The starting design is a helical minibinder of 83 residues that lays its first two helices across strands and loops of the human protein Hikeshi. Every structure and every conclusion about binding here comes from computational prediction, not from measurement.

Target sequence: MFGCLVAGRLVQTAAQQVAEDKFVFDLPDYESINHVVVFMLGTIPFPEGMGGSVYFSYPDSNGMPVWQLLGFVTNGKPSAIFKISGLKSGEGSQHPFGAMNIVRTPSVAQIGISVELLDSMAQQTPVGNAAVSSVDSFTQFTQKMLDNFYNFASSFAVSQAQMTPSPSEMFIPANVVLKWYENFQRRLAQNPLFW

Starting binder sequence: SVEELAEEIRLALEYVQRIYERAKKLLEQGDVEKALRRLQLAYKWAKIALYRAQELGLTELIEEAQELIQQIEELMEKIRESQ

Predicted starting complex, target first:
């Protein structure tokens, strides 16, 4: 049904069902997160005439959740990128997660998805800075992921003198990782929708 | 992969099962309207899950979806007969 992706982290695909029509993903260490991708996995769509309102929640100074409407996902627009870096002290939105008593650690936020009628969603107004151009934001998100992958992989490079050959082991020269990284960056710069 | 698609269908059926159990509890409390709305949502998703399981030939998930649909239909019929 739903997916949630943050750069440098594993994709989450098993939302916690907190009500019959409400689903959440936990975001630990949310203060380091600038953008989040919310999407439909594609096998199980929304029922006809329905869609998802997407919220961001963080704990206030008292540990109480503050919910903000980020935007929407639908069968016609099954993915969206949301900027959350500017939302950590904003005003709460009207939201359907109200009576849920969710205890939070100070560093854990949530993405909430409320399954609603499309007509009800059309009357809602997202917070002003959450929506981003999908092309520019996707390119920036992808670049950060590629940088993270390259830095990680490079930290495990070994010199030729340190290699211990084994008939069952195969090795990749570290410059192959660099060549891949450079090629991928070039392809994304030419066509951010290459994926 | 077929395994990833199957896992998505399985997760959807788990959500439907929880909606069904919640609807049963609401009926025990006498809240027929809320129970019926939950059953209608559960029914829609269970039918979608069945259709997708059938397209992929996932026999175990087909059987699970059919059983759950039957349970939902029986409970909705009981509500209609008691009204």
């Amino acid at each position: 049904m739903f997916g949630c992706l943050v750069a440098g982290r594993l994709v989450q695909t098993a939302a916690q069902q907190v009500a019959e029509d409400k689903f959440v993903f936990d975001l630990p260490d949310y203060e380091s997160i600038n953008h989040v991708v919310v999407f439909m996995l594609g096998t199980i769509p929304f029922p006809e005439g329905m869609g998802g309102s997407v919220y961001f929640s963080y704990p206030d100074s008292n540990g109480m959740p503050v919910w903000q409407l980020l935007g929407f996902v639908t069968n016609g627009k099954p993915s969206a990128i949301f900027k959350i870096s500017g939302l950590k002290s904003g005003e709460g939105s009207q939201h359907p997660f109200g009576a849920m008593n969710i205890v939070r650690t100070p560093s854990v936020a949530q993405i909430g998805i409320s399954v609603e009628l499309l007509d009800s969603m059309a009357q809602q107004t997202p917070v002003g800075n959450a929506a981003v151009s999908s092309v520019d934001s996707f390119t920036q998100f992808t670049q950060k992921m590629l940088d993270n992958f390259y830095n990680f992989a490079s930290s495990f490079a070994v010199s030729q003198a340190q290699m211990t050959p084994s008939p069952s082991e195969m090795f990749i020269p570290a410059n192959v990782v660099l060549k891949w990284y450079e090629n991928f960056q070039r392809r994304l710069a030419q066509n951010p929708l290459f994926w | 992969s077929v395994e990833e698609l199957a896992e998505e269908i399985r997760l959807a059926l788990e959500y439907v099962q929880r909606i069904y159990e919640r609807a049963k509890k609401l009926l025990e409390q006498g809240d027929v309207e809320k129970a019926l709305r939950r059953l209608q949502l559960a029914y829609k998703w269970a039918k979608i899950a069945l259709y997708r399981a059938q397209e992929l030939g996932l026999t175990e998930l087909i059987e699970e979806a059919q059983e759950l649909i039957q349970q939902i239909e029986e409970l909705m019929e009981k509500i209609r007969e008691s009204q």

On binder helix 1, Glu8 hydrogen-bonds to the backbone of target Met1, Thr43 and Ile44. Binder Ala12 sits against target Met1 and Ile44, and binder Tyr15 lies on target Met1, Gln17 and Phe23. On helix 2, Trp45 rests among target Met1, Phe23, Pro47 and Val115. Binder Arg38 forms a salt bridge with target Glu20, while binder Arg52 hydrogen-bonds to the backbone of target Thr43.

The first mutant has methionine in place of Arg37 and glutamate in place of Tyr51. Scoring this pair suggests essentially unchanged binding to the target. Neither helix 2 position makes lasting contact with Hikeshi before or after, which may be why the shift in charge matters so little. The starting design remains the incumbent, the best design so far and the base for the next mutant.

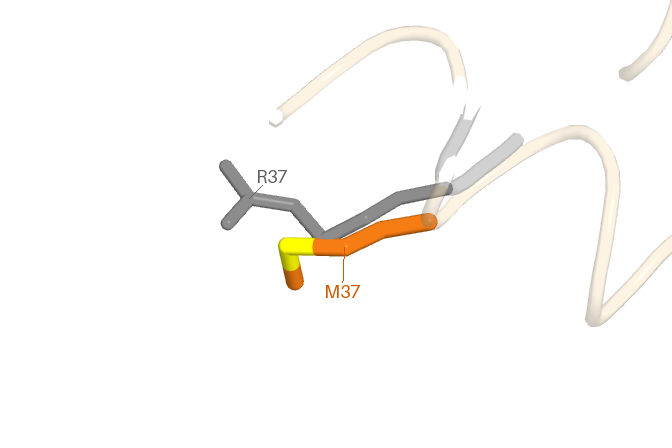
Methionine in place of binder Arg37, with the old side chain gray and the new one orange; target residues, blue in close-ups, are too distant to appear here. These views use one predicted model apiece and draw its polar contacts as dashes; the description keeps to bonds found in a majority of the models.

Once tyrosine is introduced in place of Glu8 and methionine in place of Ala12, the design becomes a far weaker binder in the prediction. It has no reliable pose from which to read new contacts. Tyrosine removes the carboxylate that ties helix 1 to the target backbone, and methionine may crowd target Met1 and Ile44. Either could be responsible, and both are dropped.

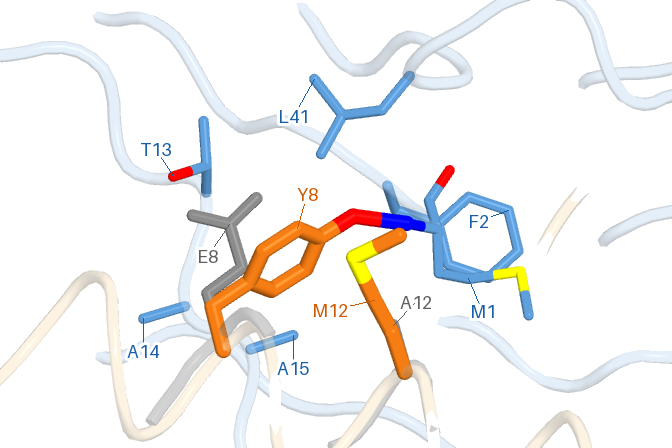
Tyrosine in place of Glu8 and methionine in place of Ala12, with the old binder laid onto the new pose and target Met1, Phe2, Thr13, Ala14, Ala15 and Leu41 drawn.

Carrying methionine in place of Lys44 and glutamate in place of Tyr51, the binder forms a predicted interaction that is stronger than the incumbent's. Both lysine and methionine at position 44 of helix 2 lie against target Pro47, while position 51 stays out of contact. An uncharged side chain may suit the nonpolar proline ring, although the replacements are not tested singly. This mutant becomes the incumbent.

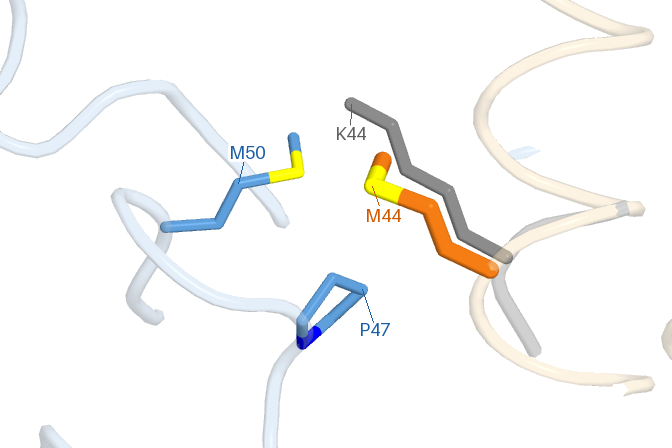
Methionine in place of binder Lys44, with target Pro47 and Met50.

The variant with lysine in place of Met44 and leucine in place of Glu51 is expected to bind the target worse. Lysine meets target Pro47 as methionine does, and leucine, like glutamate, makes no lasting contact. The result fits a modest preference for methionine at 44, but the contacts do not show how the loss is shared. The incumbent keeps Met44 and Glu51.

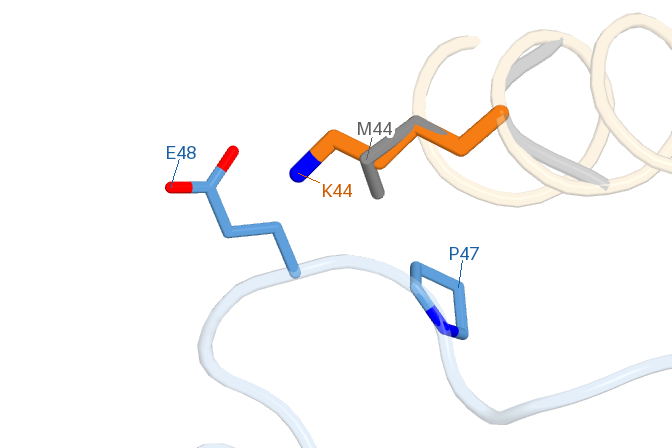
Lysine in place of Met44, with the old binder laid onto the new pose and target Pro47 and Glu48 drawn.

Provided methionine stands in place of Ile19 and lysine in place of Met44, the binder's hold is predicted to loosen slightly. Position 19 on helix 1 still touches target Glu20, and position 44 still touches target Pro47. Binder Leu41 and Ile48 gain contact with those same target residues, respectively, but binder Trp45 loses its hydrogen bond to the backbone of target Pro45. That loss may just outweigh the added packing, and the incumbent stays.

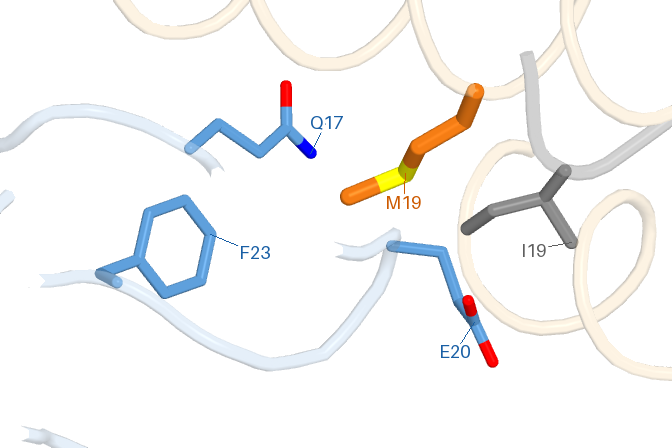
Methionine in place of binder Ile19, with target Gln17, Glu20 and Phe23.

Next under evaluation are valine in place of Leu11, alanine in place of Tyr15 and leucine in place of Arg52, and the result is modelled as a far looser binder than the incumbent. No dependable placement on Hikeshi emerges. Alanine lacks the ring that covers target Met1, Gln17 and Phe23, leucine's side chain cannot hydrogen-bond to target Thr43, and valine has less reach toward target Ala14. Any of these could contribute, and none is kept.

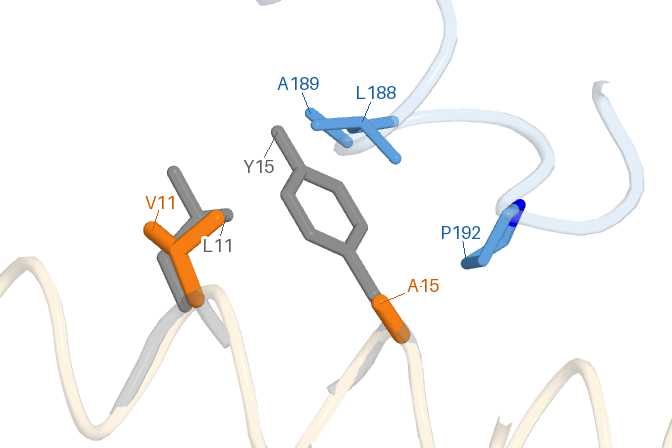
Alanine in place of Tyr15 and valine in place of Leu11, with the old binder laid onto the new pose and target Leu188, Ala189 and Pro192 drawn.

Scoring arginine in place of Leu11, glycine in place of Ala12, alanine in place of Arg38 and lysine in place of Met44 suggests far better binding. Binder Arg11 takes over the contact with target Ala14, and Lys44 keeps the one with target Pro47. Binder Gly12 only grazes target Met1 and Ile44, and Ala38 gives up the salt bridge to target Glu20. These contacts do not explain so large a gain, and no single replacement can be credited. All four pass into the new incumbent, so methionine at 44 is evidently dispensable.

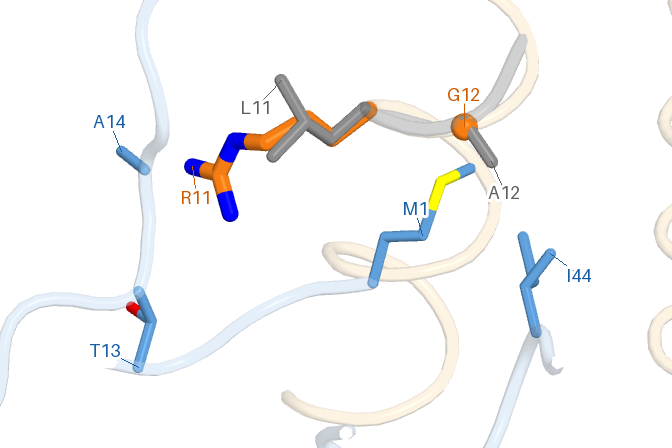
Arginine in place of binder Leu11 and glycine in place of Ala12, with target Met1, Thr13, Ala14 and Ile44.

Once tryptophan is introduced in place of Gly12, predicted binding becomes far weaker. The indole presses on target Met1, Phe23 and Ile44, and new contacts appear elsewhere along helix 1. However, binder Glu8 loses a hydrogen bond to target Thr43, Tyr15 comes off target Met1, and Trp45 loses its bond to the backbone of target Pro45. The bulky ring seems to wedge the binder out of its seat, so added contact comes at the expense of fit. The incumbent is unchanged.

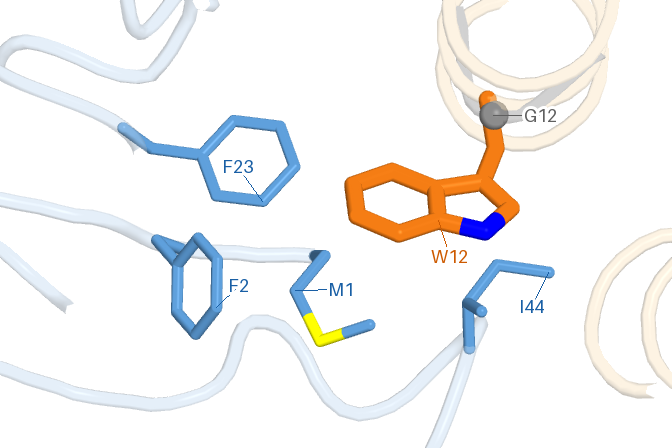
Tryptophan in place of Gly12, with the old binder laid onto the new pose and target Met1, Phe2, Phe23 and Ile44 drawn.

Carrying isoleucine in place of Val16, arginine in place of Leu26 and arginine in place of Lys34, the binder forms a slightly stronger computed interaction than the incumbent. Where Leu26 on helix 1 makes no lasting contact, Arg26 forms a salt bridge with target Glu20. Arg34 on helix 2 just brushes that glutamate, and Ile16 stays off the interface. Binder Arg22 now also reaches target Glu20 and the backbone of target Gln17. Positive charge around the acidic side chain plausibly helps, though it is not isolated here. All three replacements are carried forward.

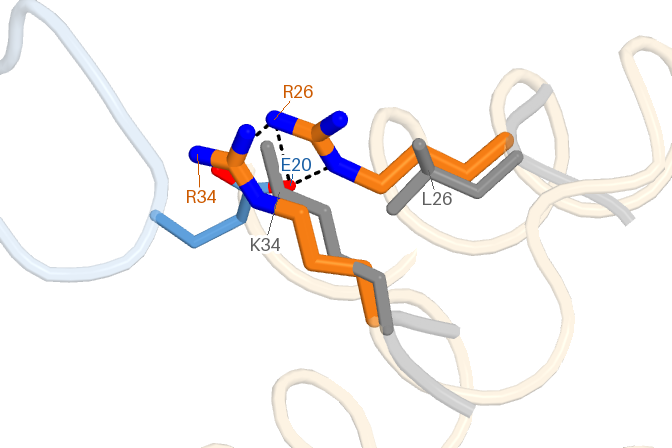
Arginines in place of binder Leu26 and Lys34, with target Glu20.

The variant with histidine in place of Tyr15 and tyrosine in place of Arg18 is predicted to bind about as well as the incumbent. Histidine keeps a ring against target Gln17 and Phe23 and hydrogen-bonds to the glutamine, but no longer reaches target Met1 or Ala15. Binder Tyr18 retains contact with target Gln17 and adds target Ala19. Elsewhere, binder Arg22 gains a salt bridge to target Glu20, while binder Glu8 and Arg11 lose some bonding to the target backbone. Gains and losses appear to cancel, and the incumbent stays.

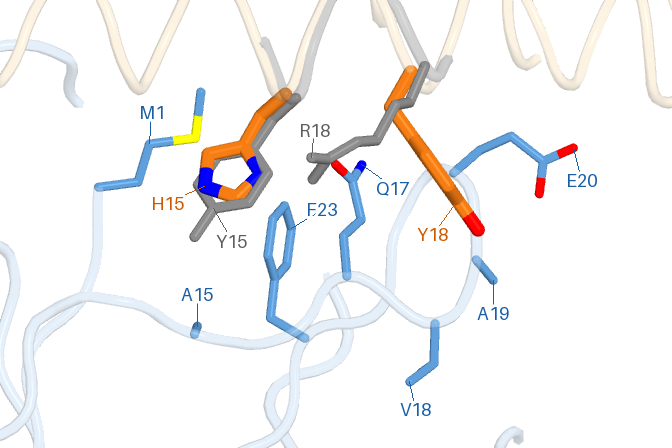
Histidine in place of binder Tyr15 and tyrosine in place of Arg18, with target residues including Met1, Ala15, Gln17, Ala19 and Phe23.

Provided tyrosine is present in place of Glu4, the binder's hold is expected to stay about the same. Glutamate, near the start of helix 1, makes no lasting contact, and tyrosine only skims target Leu41. Binder Arg11 gains a hydrogen bond to target Thr13 as Glu8 loses one to the backbone of target Thr43. The position looks too peripheral to matter much, and Glu4 is retained.

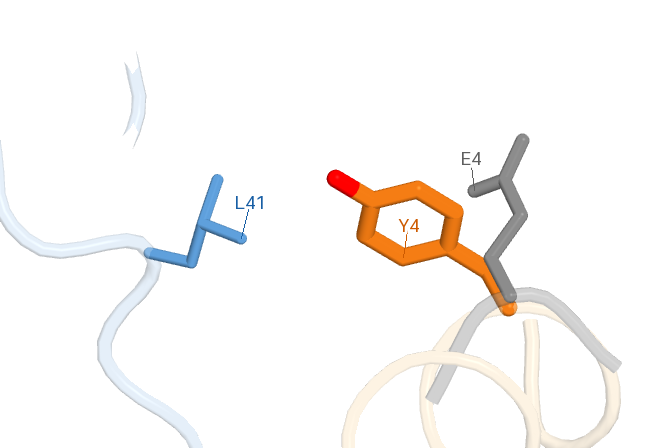
Tyrosine in place of binder Glu4, with target Leu41.

It is alanine in place of Gly12 that is evaluated next, and the result is a slightly tighter binder in the prediction. The methyl group settles against target Met1 and Ile44, which glycine hardly reaches. Binder Glu8 gains hydrogen bonds to the backbone of both, and Arg22 gains one to the backbone of target Val18. Set beside the tryptophan mutant, this suggests a space that suits a methyl group but not a bulky side chain. It also hints that the earlier gain with Gly12 came from the accompanying replacements. Ala12 joins the incumbent.

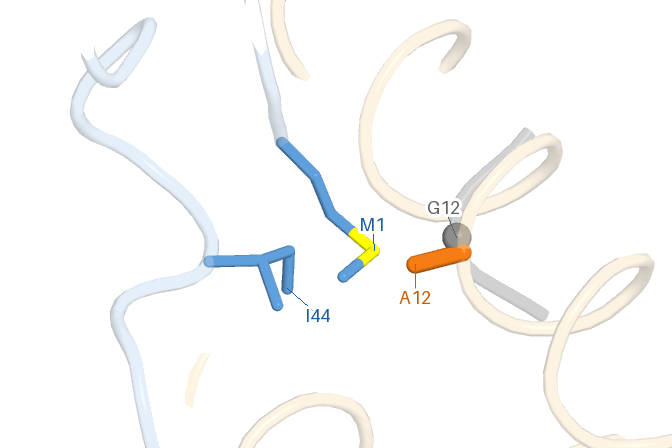
Alanine in place of binder Gly12, with target Met1 and Ile44.

Scoring lysine in place of Arg26 suggests roughly unchanged binding. Lysine preserves the salt bridge to target Glu20, so the charge seems to matter more than the group that bears it. Binder Arg22 and Ala38 slip off that glutamate while binder Glu4 picks up target Phe171, Ile172 and Pro173, with no evident net effect. The incumbent keeps Arg26.

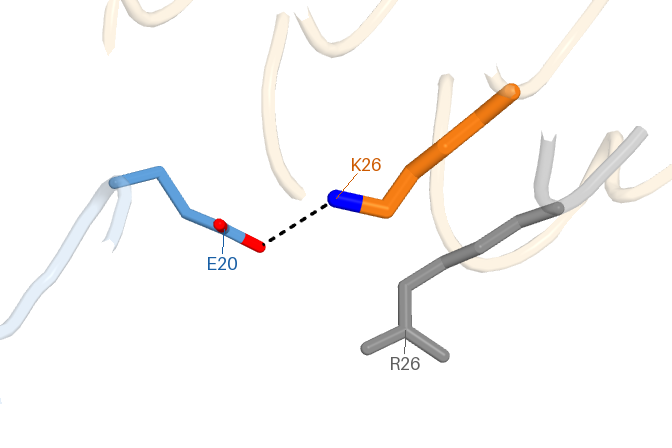
Lysine in place of binder Arg26, with target Glu20.

Once glutamate is introduced in place of Arg26 and tyrosine in place of Arg52, computed binding becomes far weaker. Binder Glu26 puts a negative charge beside target Glu20, although binder Arg34 now forms a salt bridge there. Binder Tyr52 keeps the hydrogen bond to the backbone of target Thr43 but loses contact with target Ile44, and binder Leu41 comes off target Met50. Charge repulsion is a likely cause, but the tyrosine may share the blame. Neither replacement is kept.

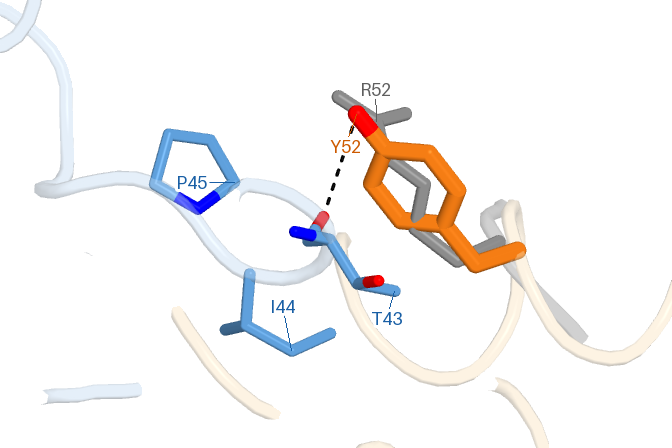
Tyrosine in place of binder Arg52, with target Thr43, Ile44 and Pro45.

Carrying methionine in place of Arg11 and alanine in place of Lys44, the binder forms an interaction predicted to be slightly weaker than the incumbent's. Arginine lies on target Ala14 and hydrogen-bonds to the backbone of target Thr13, whereas methionine makes only glancing contact there. Binder Ala44 still meets target Pro47, but binder Glu8 and Arg22 lose their bonds to the backbone of target Met1 and Val18, respectively. The thinner hydrogen bonding may account for the small decline, and the incumbent stands.

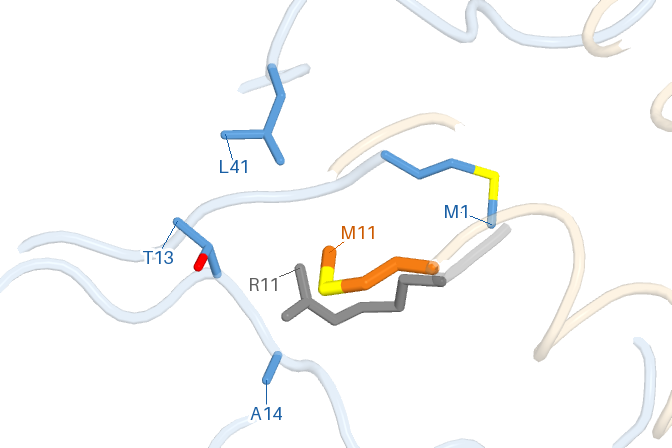
Methionine in place of binder Arg11, with target Met1, Thr13, Ala14 and Leu41.

The best design overall is the mutant that restores Ala12. It differs from the start by Arg11, Ile16, Arg26, Arg34, Ala38 and Glu51. Its predicted binding is far better than the starting design's, and its interface is modelled with confidence.

Final binder sequence: SVEELAEEIRRALEYIQRIYERAKKRLEQGDVERALRALQLAYKWAKIALERAQELGLTELIEEAQELIQQIEELMEKIRESQ

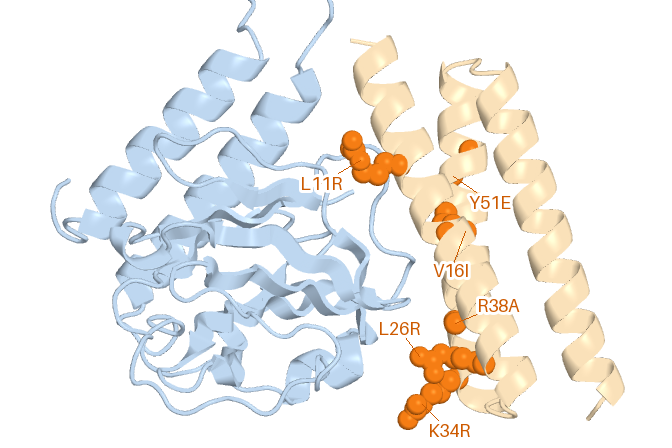
The whole final complex, with the target pale blue, the binder pale orange and the side chains that differ from the start as orange spheres.

Against Hikeshi, the predictions favor a closely fitted nonpolar center over target Met1, Phe23, Ile44 and Pro47. The binder supplies it with a small alanine at 12, rings at 15 and 45, and the aliphatic Leu41 and Ile48. Around this center they favor side chains that hydrogen-bond to the target backbone: glutamate at 8 and arginines at 11, 22 and 52. Facing target Glu20, arginine and lysine serve about equally at binder position 26, and a salt bridge from position 38 is not required. Position 44 reaches target Pro47 with varied side chains.

The clearest thing to avoid is bulk at position 12. On the less direct evidence of combined replacements, the predictions also disfavor negative charge at 26, loss of the carboxylate at 8, and stripping the ring from 15 along with the hydrogen bond donor from 52.